# Varying a minibinder against a TfoX N-terminal domain-containing protein

A methionine in a loop, directly after another methionine, is the landmark of this site on the target, a TfoX N-terminal domain-containing protein. A 69-residue minibinder lays its second and third helices against it. Nothing here has been assayed: the structures and all effects on binding are computed.

Target sequence: MAAPISSEDALERWDLLAAELGDPAISRSRMMGRPILTREGTMFACLNGDSVGFKLGAGTPEHDGALDVPGAELFDPSGKGRPFKDWVSIPLAEAEQWLPFAQCAVMHVAGSEAGSESEAESGSARGA

Starting binder: QSLQELLKKEAPKGVIQIIQNTLNKFVNSIYLTLQRIKKKYKGSKEVDKIVEELVDILYDMWAKVLKLQ

The predicted pose of the binder on its target:
Amino acid sequence: MAAPISSEDALERWDLLAAELGDPAISRSRMMGRPILTREGTMFACLNGDSVGFKLGAGTPEHDGALDVPGAELFDPSGKGRPFKDWVSIPLAEAEQWLPFAQCAVMHVAGSEAGSESEAESGSARGA
Amino acid sequence: QSLQELLKKEAPKGVIQIIQNTLNKFVNSIYLTLQRIKKKYKGSKEVDKIVEELVDILYDMWAKVLKLQ
């Protein structure tokens, strides 16, 4: 039940990802033994073993696109079939896609204040 | 008036983010404590089982905190 061990390659690519984002609002932290990235306190990426989970938002084109990546699946850190629906996990074999999807995740958490909130709510159709 | 309206729209969001941050800190703190307990009582099947059950609850809490939106 402990966090899975990340390989040296995964840790190296995670460090590059964090550096390449270059946004001063991004901070590195940990959650339940896993390295994470936050933007202004909101978690958007998590290294879990040899995969990275990204918060992309269920129903968005970015979420759909991430699920089409080979080996991608919904992020399930417990490993017990209880995935985080808004998060997609992308394996190390596809690490070249980590930066683009991390940028999408940054935009997703930043954009929830303005544009996607309006569109996603659909006049409170979800709550109505 | 206009400022008050903006604060009303921002306050619910700001409160949710404070709650998320607080719960994230609590979840992580409890996780670390449970790992320390598991280590201290290494070899106890009863402690291992209780720790695993509580960690399972923490995963549920993590999922719920991330849904606060």
């Amino acid at each position: 039940m402990a966090a899975p061990i990340s390989s040296e390659d995964a840790l190296e690519r995670w460090d590059l990802l964090a550096a390449e984002l270059g946004d001063p609002a991004i901070s590195r932290s940990r959650m339940m033994g896993r390295p994470i990235l936050t933007r202004e306190g909101t978690m958007f990426a998590c290294l879990n073993g040899d995969s990275v989970g990204f918060k992309l938002g269920a129903g968005t084109p970015e979420h759909d696109g991430a699920l089409d990546v080979p080996g991608a699946e919904l992020f399930d850190p417990s490993g017990k079939g209880r995935p985080f629906k808004d998060w997609v996990s992308i394996p190390l074999a596809e690490a070249e896609q980590w930066l683009p999807f991390a940028q999408c995740a940054v935009m997703h958490v930043a954009g929830s204040e303005a544009g996607s909130e309006s569109e996603a709510e659909s006049g409170s159709a979800r709550g109505a | 008036q206009s400022l008050q309206e903006l604060l009303k729209k921002e306050a619910p969001k700001g409160v949710i983010q404070i709650i998320q941050n607080t719960l994230n800190k609590f979840v992580n703190s409890i996780y670390l404590t449970l790992q320390r307990i598991k280590k201290k009582y290494k070899g106890s099947k009863e402690v291992d089982k209780i720790v695993e059950e509580l960690v399972d609850i923490l995963y549920d809490m993590w999922a719920k905190v991330l849904k606060l939106q």

All mutations are in the binder. Each mutant is made from, and compared with, the best design so far, which we call the reference.

## Mutant 1

We begin with aspartate in place of Asn21, tryptophan in place of Asn28 and glutamine in place of Asp60. Asn21 only grazes the target, Asn28 touches target Met31 and hydrogen-bonds to the Met32 backbone, and Asp60 pairs with target Arg82.

This mutant is predicted to bind worse. The tryptophan spreads over target Arg30 through Gly33, but the hydrogen bond and salt bridge are gone, and the extra surface probably cannot repay them.

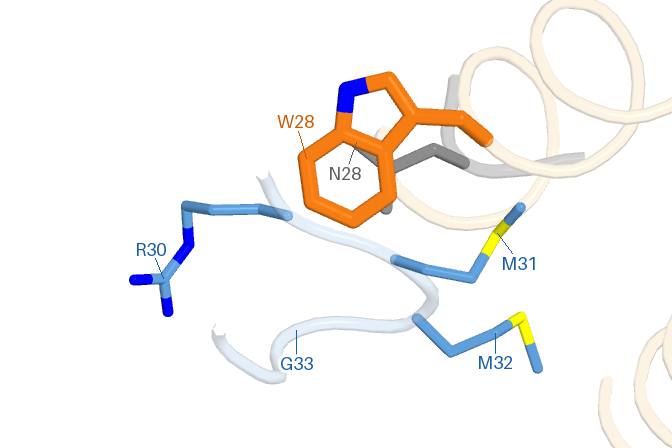
Tryptophan (orange) in place of Asn28 (gray), with target Arg30, Met31, Met32 and Gly33 in blue. Throughout, dashed lines are the polar contacts of just the one model drawn; only those that persist from model to model count as bonds in the text.

## Mutant 2

Next come isoleucine in place of Tyr31, glycine in place of Tyr59 and serine in place of Ala63. Tyr31 rests on target Met32, and Ala63 on target Phe84. Tyr59, in helix 3, lies among target Met1, Met32, Arg34, Pro77 and Ser78, hydrogen-bonding to Arg34 and the Met1 backbone.

Following these mutations, the modelled complex is far less stable. No reliable binding arrangement emerges. Glycine removes a well-embedded ring and favors helices poorly, which makes it a plausible culprit.

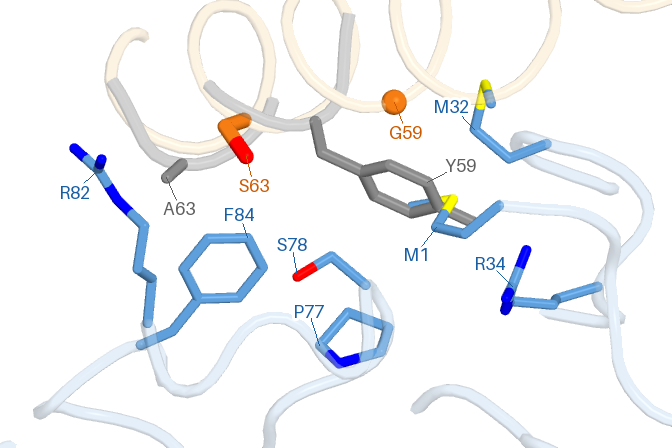
Glycine in place of Tyr59 and serine in place of Ala63, with target Met32, Arg34, Pro77 and Phe84.

## Mutant 3

Serine in place of Ala63, which touches target Phe84, now appears alone.

The computed verdict is neutral, and the reference stays. Serine keeps the contact, apparently being small enough to fit, so the previous loss probably owes more to the tyrosine mutations.

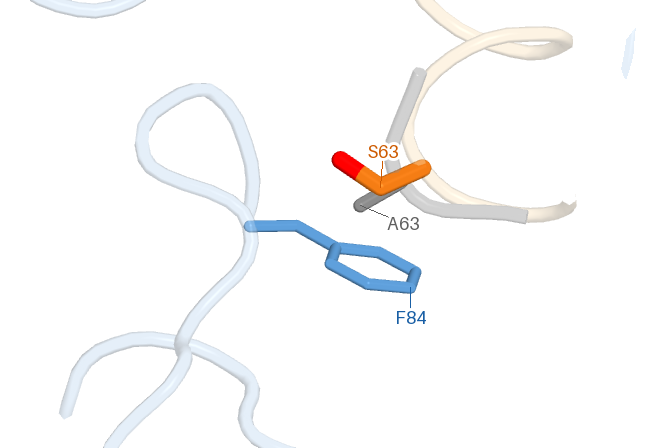
Serine in place of Ala63, beside target Phe84.

## Mutant 4

Here we have glycine in place of Ala11, a loop residue without steady target contact, and asparagine in place of Val27, which meets target Met32 from helix 2.

The mutant is predicted to bind better and becomes the reference. Asn27 reaches both target Met31 and Met32, while binder Asn28 gains a hydrogen bond to the target's Gly33 backbone. A closer fit along this stretch may explain the gain, though Gly11 could contribute.

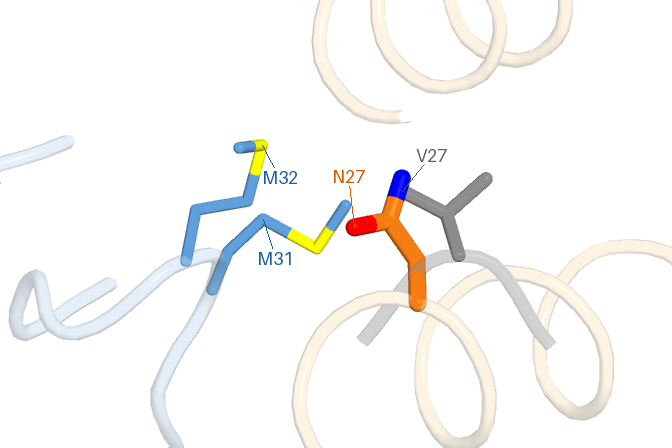
Asparagine in place of Val27, with target Met31 and Met32.

## Mutant 5

Near the end of helix 3, valine goes in place of Leu66, which lies against target Met43, Phe84 and Trp87.

With this mutation the modelled complex is more stable, and Val66 is carried forward. It keeps those partners, and its backbone hydrogen-bonds to target Lys55. Perhaps a less bulky side chain lets the helix end settle more comfortably.

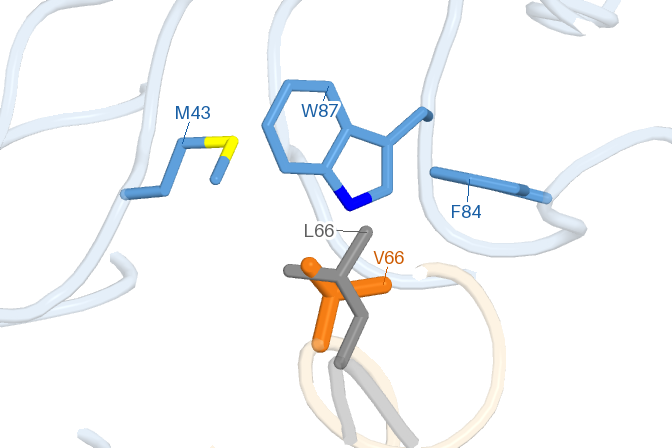
Valine in place of Leu66, with target Met43, Phe84 and Trp87.

## Mutant 6

This one has histidine in place of Gln17 and threonine in place of Trp62. Gln17 hydrogen-bonds to the target's Glu40 backbone. Trp62, in helix 3, nestles among target Met31, Met32, Arg34, Met43, Cys46, Phe75, Pro77 and Phe84.

The prediction is a loss. Histidine preserves the hydrogen bond, but threonine reaches only target Met31 and Met32, probably leaving a largely hydrophobic pocket underfilled.

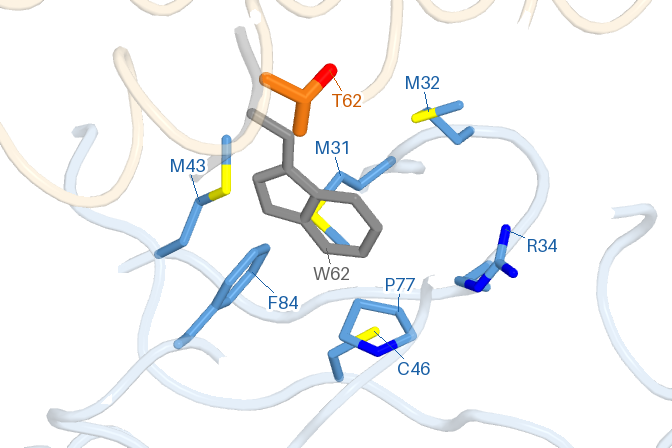
Threonine in place of Trp62, with target Met31, Met32, Met43, Pro77 and Phe84.

## Mutant 7

Aspartate in place of Glu52, which just brushes target Met1, accompanies serine in place of Tyr59, the ring bonded to target Met1 and Arg34.

We expect this mutant to bind worse. Asp52 has no steady partner, Ser59 retains only target Met32, and binder Val66 loses its bond to target Lys55. The missing tyrosine seems the likelier cause.

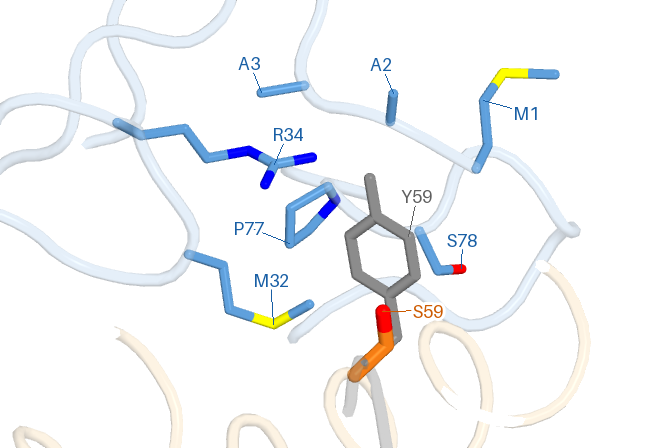
Serine in place of Tyr59, with target Met1, Met32, Arg34, Pro77 and Ser78.

## Mutant 8

In helix 1, tyrosine goes in place of Glu10, which makes no lasting contact with the target.

Afterwards the modelled complex is about equally stable, and the mutation is not kept. Tyrosine finds no partner either, which probably explains the indifference, although binder Val66 slips off target Trp87.

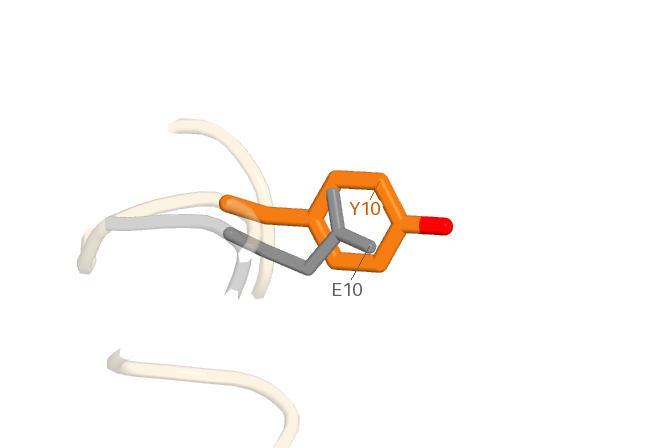
Tyrosine in place of Glu10, with no target residue near enough to draw.

## Mutant 9

Now take serine in place of Asn24, glutamate in place of Tyr59 and alanine in place of Trp62. Asn24 leans on target Met31, while both aromatic rings touch target Met32, Arg34 and Pro77.

The computed verdict is a large loss. Ser24 only skims the surface, and Ala62 keeps just target Met31 and Met32. Glu59 forms a salt bridge with target Lys80, apparently poor compensation for so much lost packing.

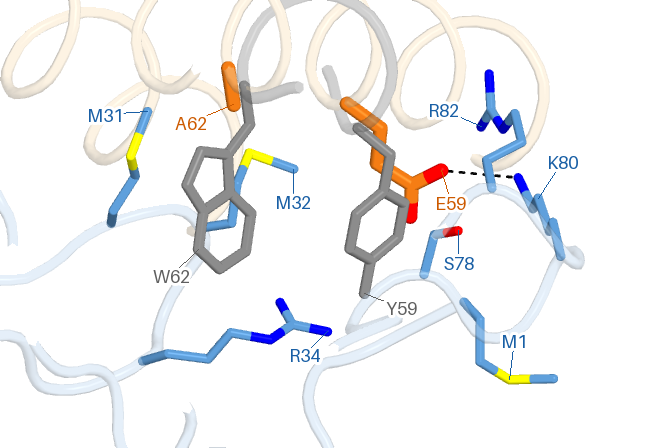
Alanine in place of Trp62 and glutamate in place of Tyr59, with target Met31, Met32, Arg34 and Lys80.

## Mutant 10

Leucine goes in place of Tyr59 alone, replacing the ring that spans target Met1, Met32, Arg34, Pro77 and Ser78.

Predicted binding is worse. Leucine holds target Met32 and Ser78 but loses the rest, hydrogen bonds included. Hydrophobicity alone seems insufficient here without tyrosine's reach and hydroxyl.

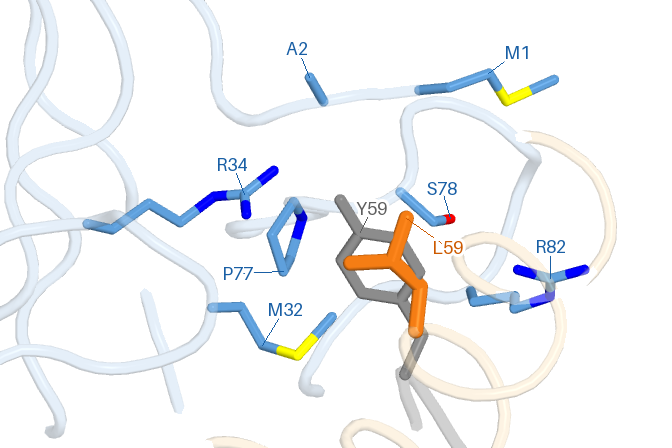
Leucine in place of Tyr59, with target Met1, Met32, Arg34 and Ser78.

## Mutant 11

Leucine in place of Tyr59 returns, together with glutamate in place of Trp62, the occupant of the pocket around target Met43 and Phe84.

Following both mutations, the modelled complex is far less stable. Leu59 packs without hydrogen bonds, and Glu62 touches only target Met31. The drop exceeds that for leucine alone, implicating glutamate, presumably because it vacates the pocket and brings charge to a greasy surface.

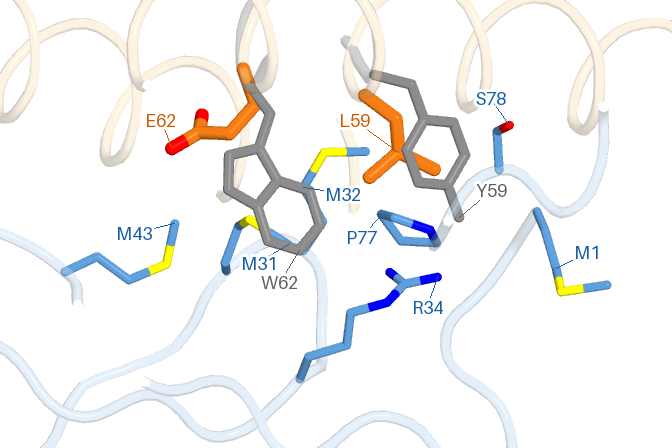
Leucine in place of Tyr59 and glutamate in place of Trp62, with target Met31, Met32, Arg34 and Met43.

## Mutant 12

This mutant carries asparagine in place of Gln35, proline in place of Leu58 and valine in place of Gln69. Both glutamines make only glancing contacts, whereas Leu58 sits on target Met32.

The prediction is a large loss. With no trustworthy placement of the binder, there are no contacts to interpret. Proline lacks the amide hydrogen a helix needs, so disruption of helix 3 is a reasonable guess.

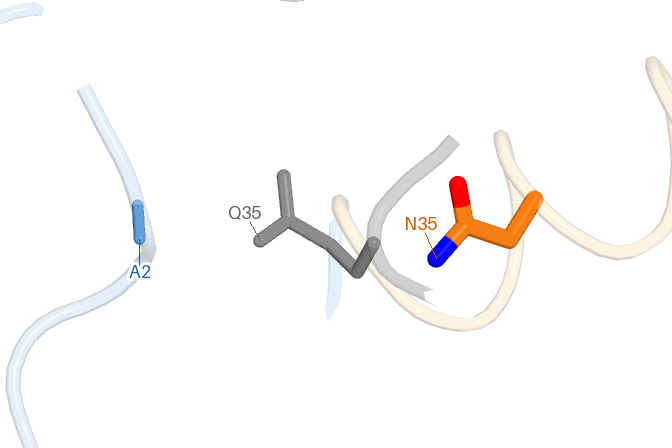
Asparagine in place of Gln35 near target Ala2, with the mutant superimposed on the reference's pose.

## Mutant 13

Tyrosine in place of Asn28 is paired with asparagine in place of Glu52. Asn28 touches target Arg30 and Met31 and bonds to the Met32 and Gly33 backbone, while Glu52 hardly reaches target Met1.

This mutant is predicted to bind much worse. Tyr28 keeps only target Arg30, and Asn52 has no steady contact. As with tryptophan earlier, a large ring seems a poor substitute for an amide matched to the target's backbone.

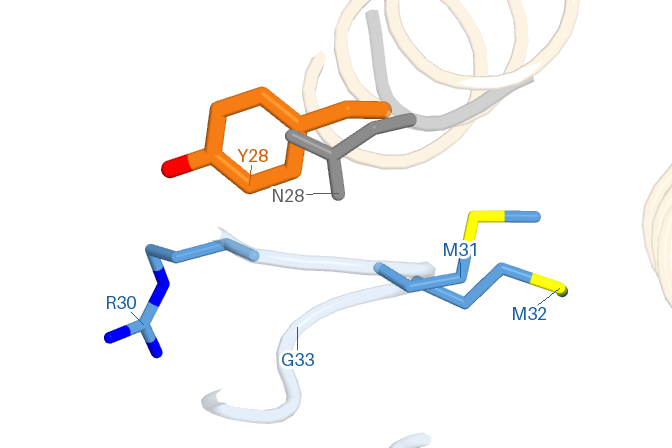
Tyrosine in place of Asn28, with target Arg30, Met31, Met32 and Gly33.

## Mutant 14

Helix 2 receives tryptophan in place of Asn24 and isoleucine in place of Tyr31. Asn24 contacts target Met31. Tyr31 covers target Met32 and Gly33 and hydrogen-bonds to the Ala3 backbone.

With these mutations the modelled complex is far less stable. Trp24 adds target Thr38 and Met43, but Ile31 retains only target Met32, and binder Asn28 trades its bond to target Gly33 for one to Arg30. Crowding by tryptophan, loss of the tyrosine, or both could be responsible.

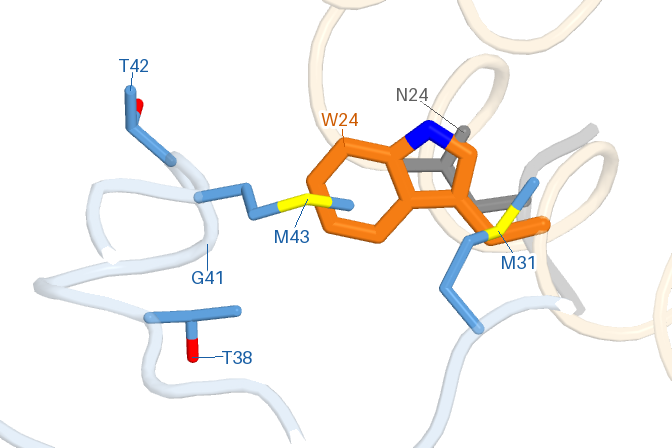
Tryptophan in place of Asn24, with target Met31, Thr38 and Met43.

## Mutant 15

Here are serine in place of Asn28, isoleucine in place of Leu58 and serine in place of Asp60. Asn28 bonds to the target's Met32 loop, Leu58 touches that methionine, and Asp60 has no steady partner in this reference.

The computed verdict is a large loss. Ile58 keeps its contact and Ser60 grazes target Arg82, but Ser28 loses the backbone bonds, and binder Asn27 leaves both target methionines. Serine may be too short at position 28, although its effect is not isolated.

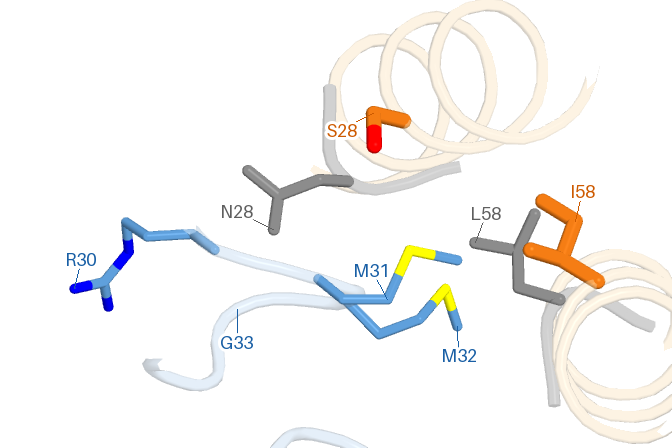
Serine in place of Asn28 and isoleucine in place of Leu58, with target Arg30 through Gly33.

## Mutant 16

Consider isoleucine in place of Asn27, glutamate in place of Val66 and asparagine in place of Lys67. Asn27 touches target Met31 and Met32, Val66 lies on target Met43, Phe84 and Trp87, and Lys67 has no lasting contact.

The mutant is predicted to bind better and becomes the reference. Ile27 keeps target Met31. Glu66 stays against target Phe84 and Trp87 and hydrogen-bonds to the latter, while Asn67 bonds to the target's Pro83 and Lys85 backbone. The binder also shifts, its Gln17 bonding to the target's Val109 backbone and its Asn21 to target Thr42. These polar contacts plausibly outweigh Asn28's lost bond to target Gly33, but no single mutation can take the credit.

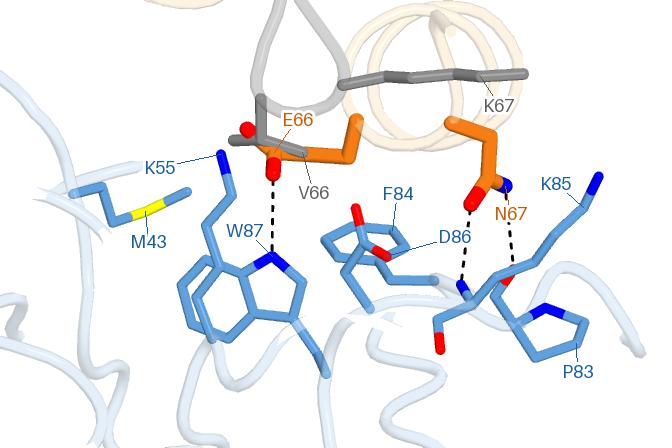
Glutamate in place of Val66 and asparagine in place of Lys67, with target Pro83, Phe84, Lys85 and Trp87.

## The resulting design

Mutant 16 is the best overall, carrying Gly11, Ile27, Glu66 and Asn67. Its interface is confidently modelled, and it is predicted to bind far better than the start.

Final binder: QSLQELLKKEGPKGVIQIIQNTLNKFINSIYLTLQRIKKKYKGSKEVDKIVEELVDILYDMWAKVENLQ

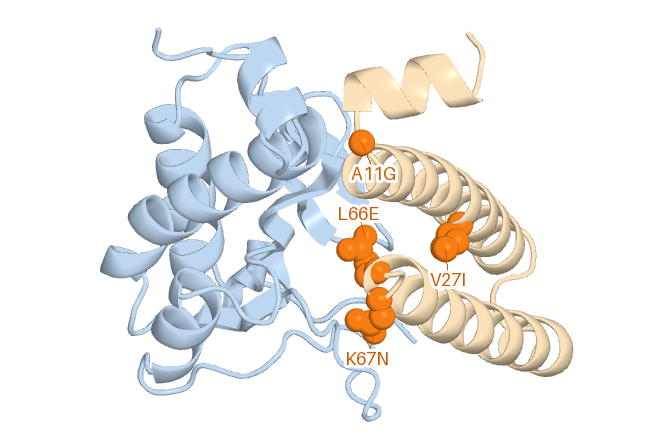
The final complex, with the target pale blue, the binder pale orange and side chains that differ from the start as orange spheres.

## What this target wants

The predictions favor an aromatic core on binder helix 3: Trp62 to fill the methionine-rich pocket, and Tyr59 to pack alongside and hydrogen-bond to target Arg34. On helix 2 they favor Asn28, whose amide meets the target's backbone around Met32, with binder Tyr31 and helix 3's Leu58 covering that methionine. The evidence for these last three comes only from combined mutations.

The rim appears more accommodating. Binder position 63 takes alanine or serine against target Phe84, and Glu66 with Asn67 can combine packing with hydrogen bonds. In the final model, binder Asp56 and Asp60 complement the positive patch of target Lys80 and Arg82.

The predictions argue against smaller or acidic residues at 59 and 62 and, less directly, against bulky rings at 24 and 28 or proline within helix 3.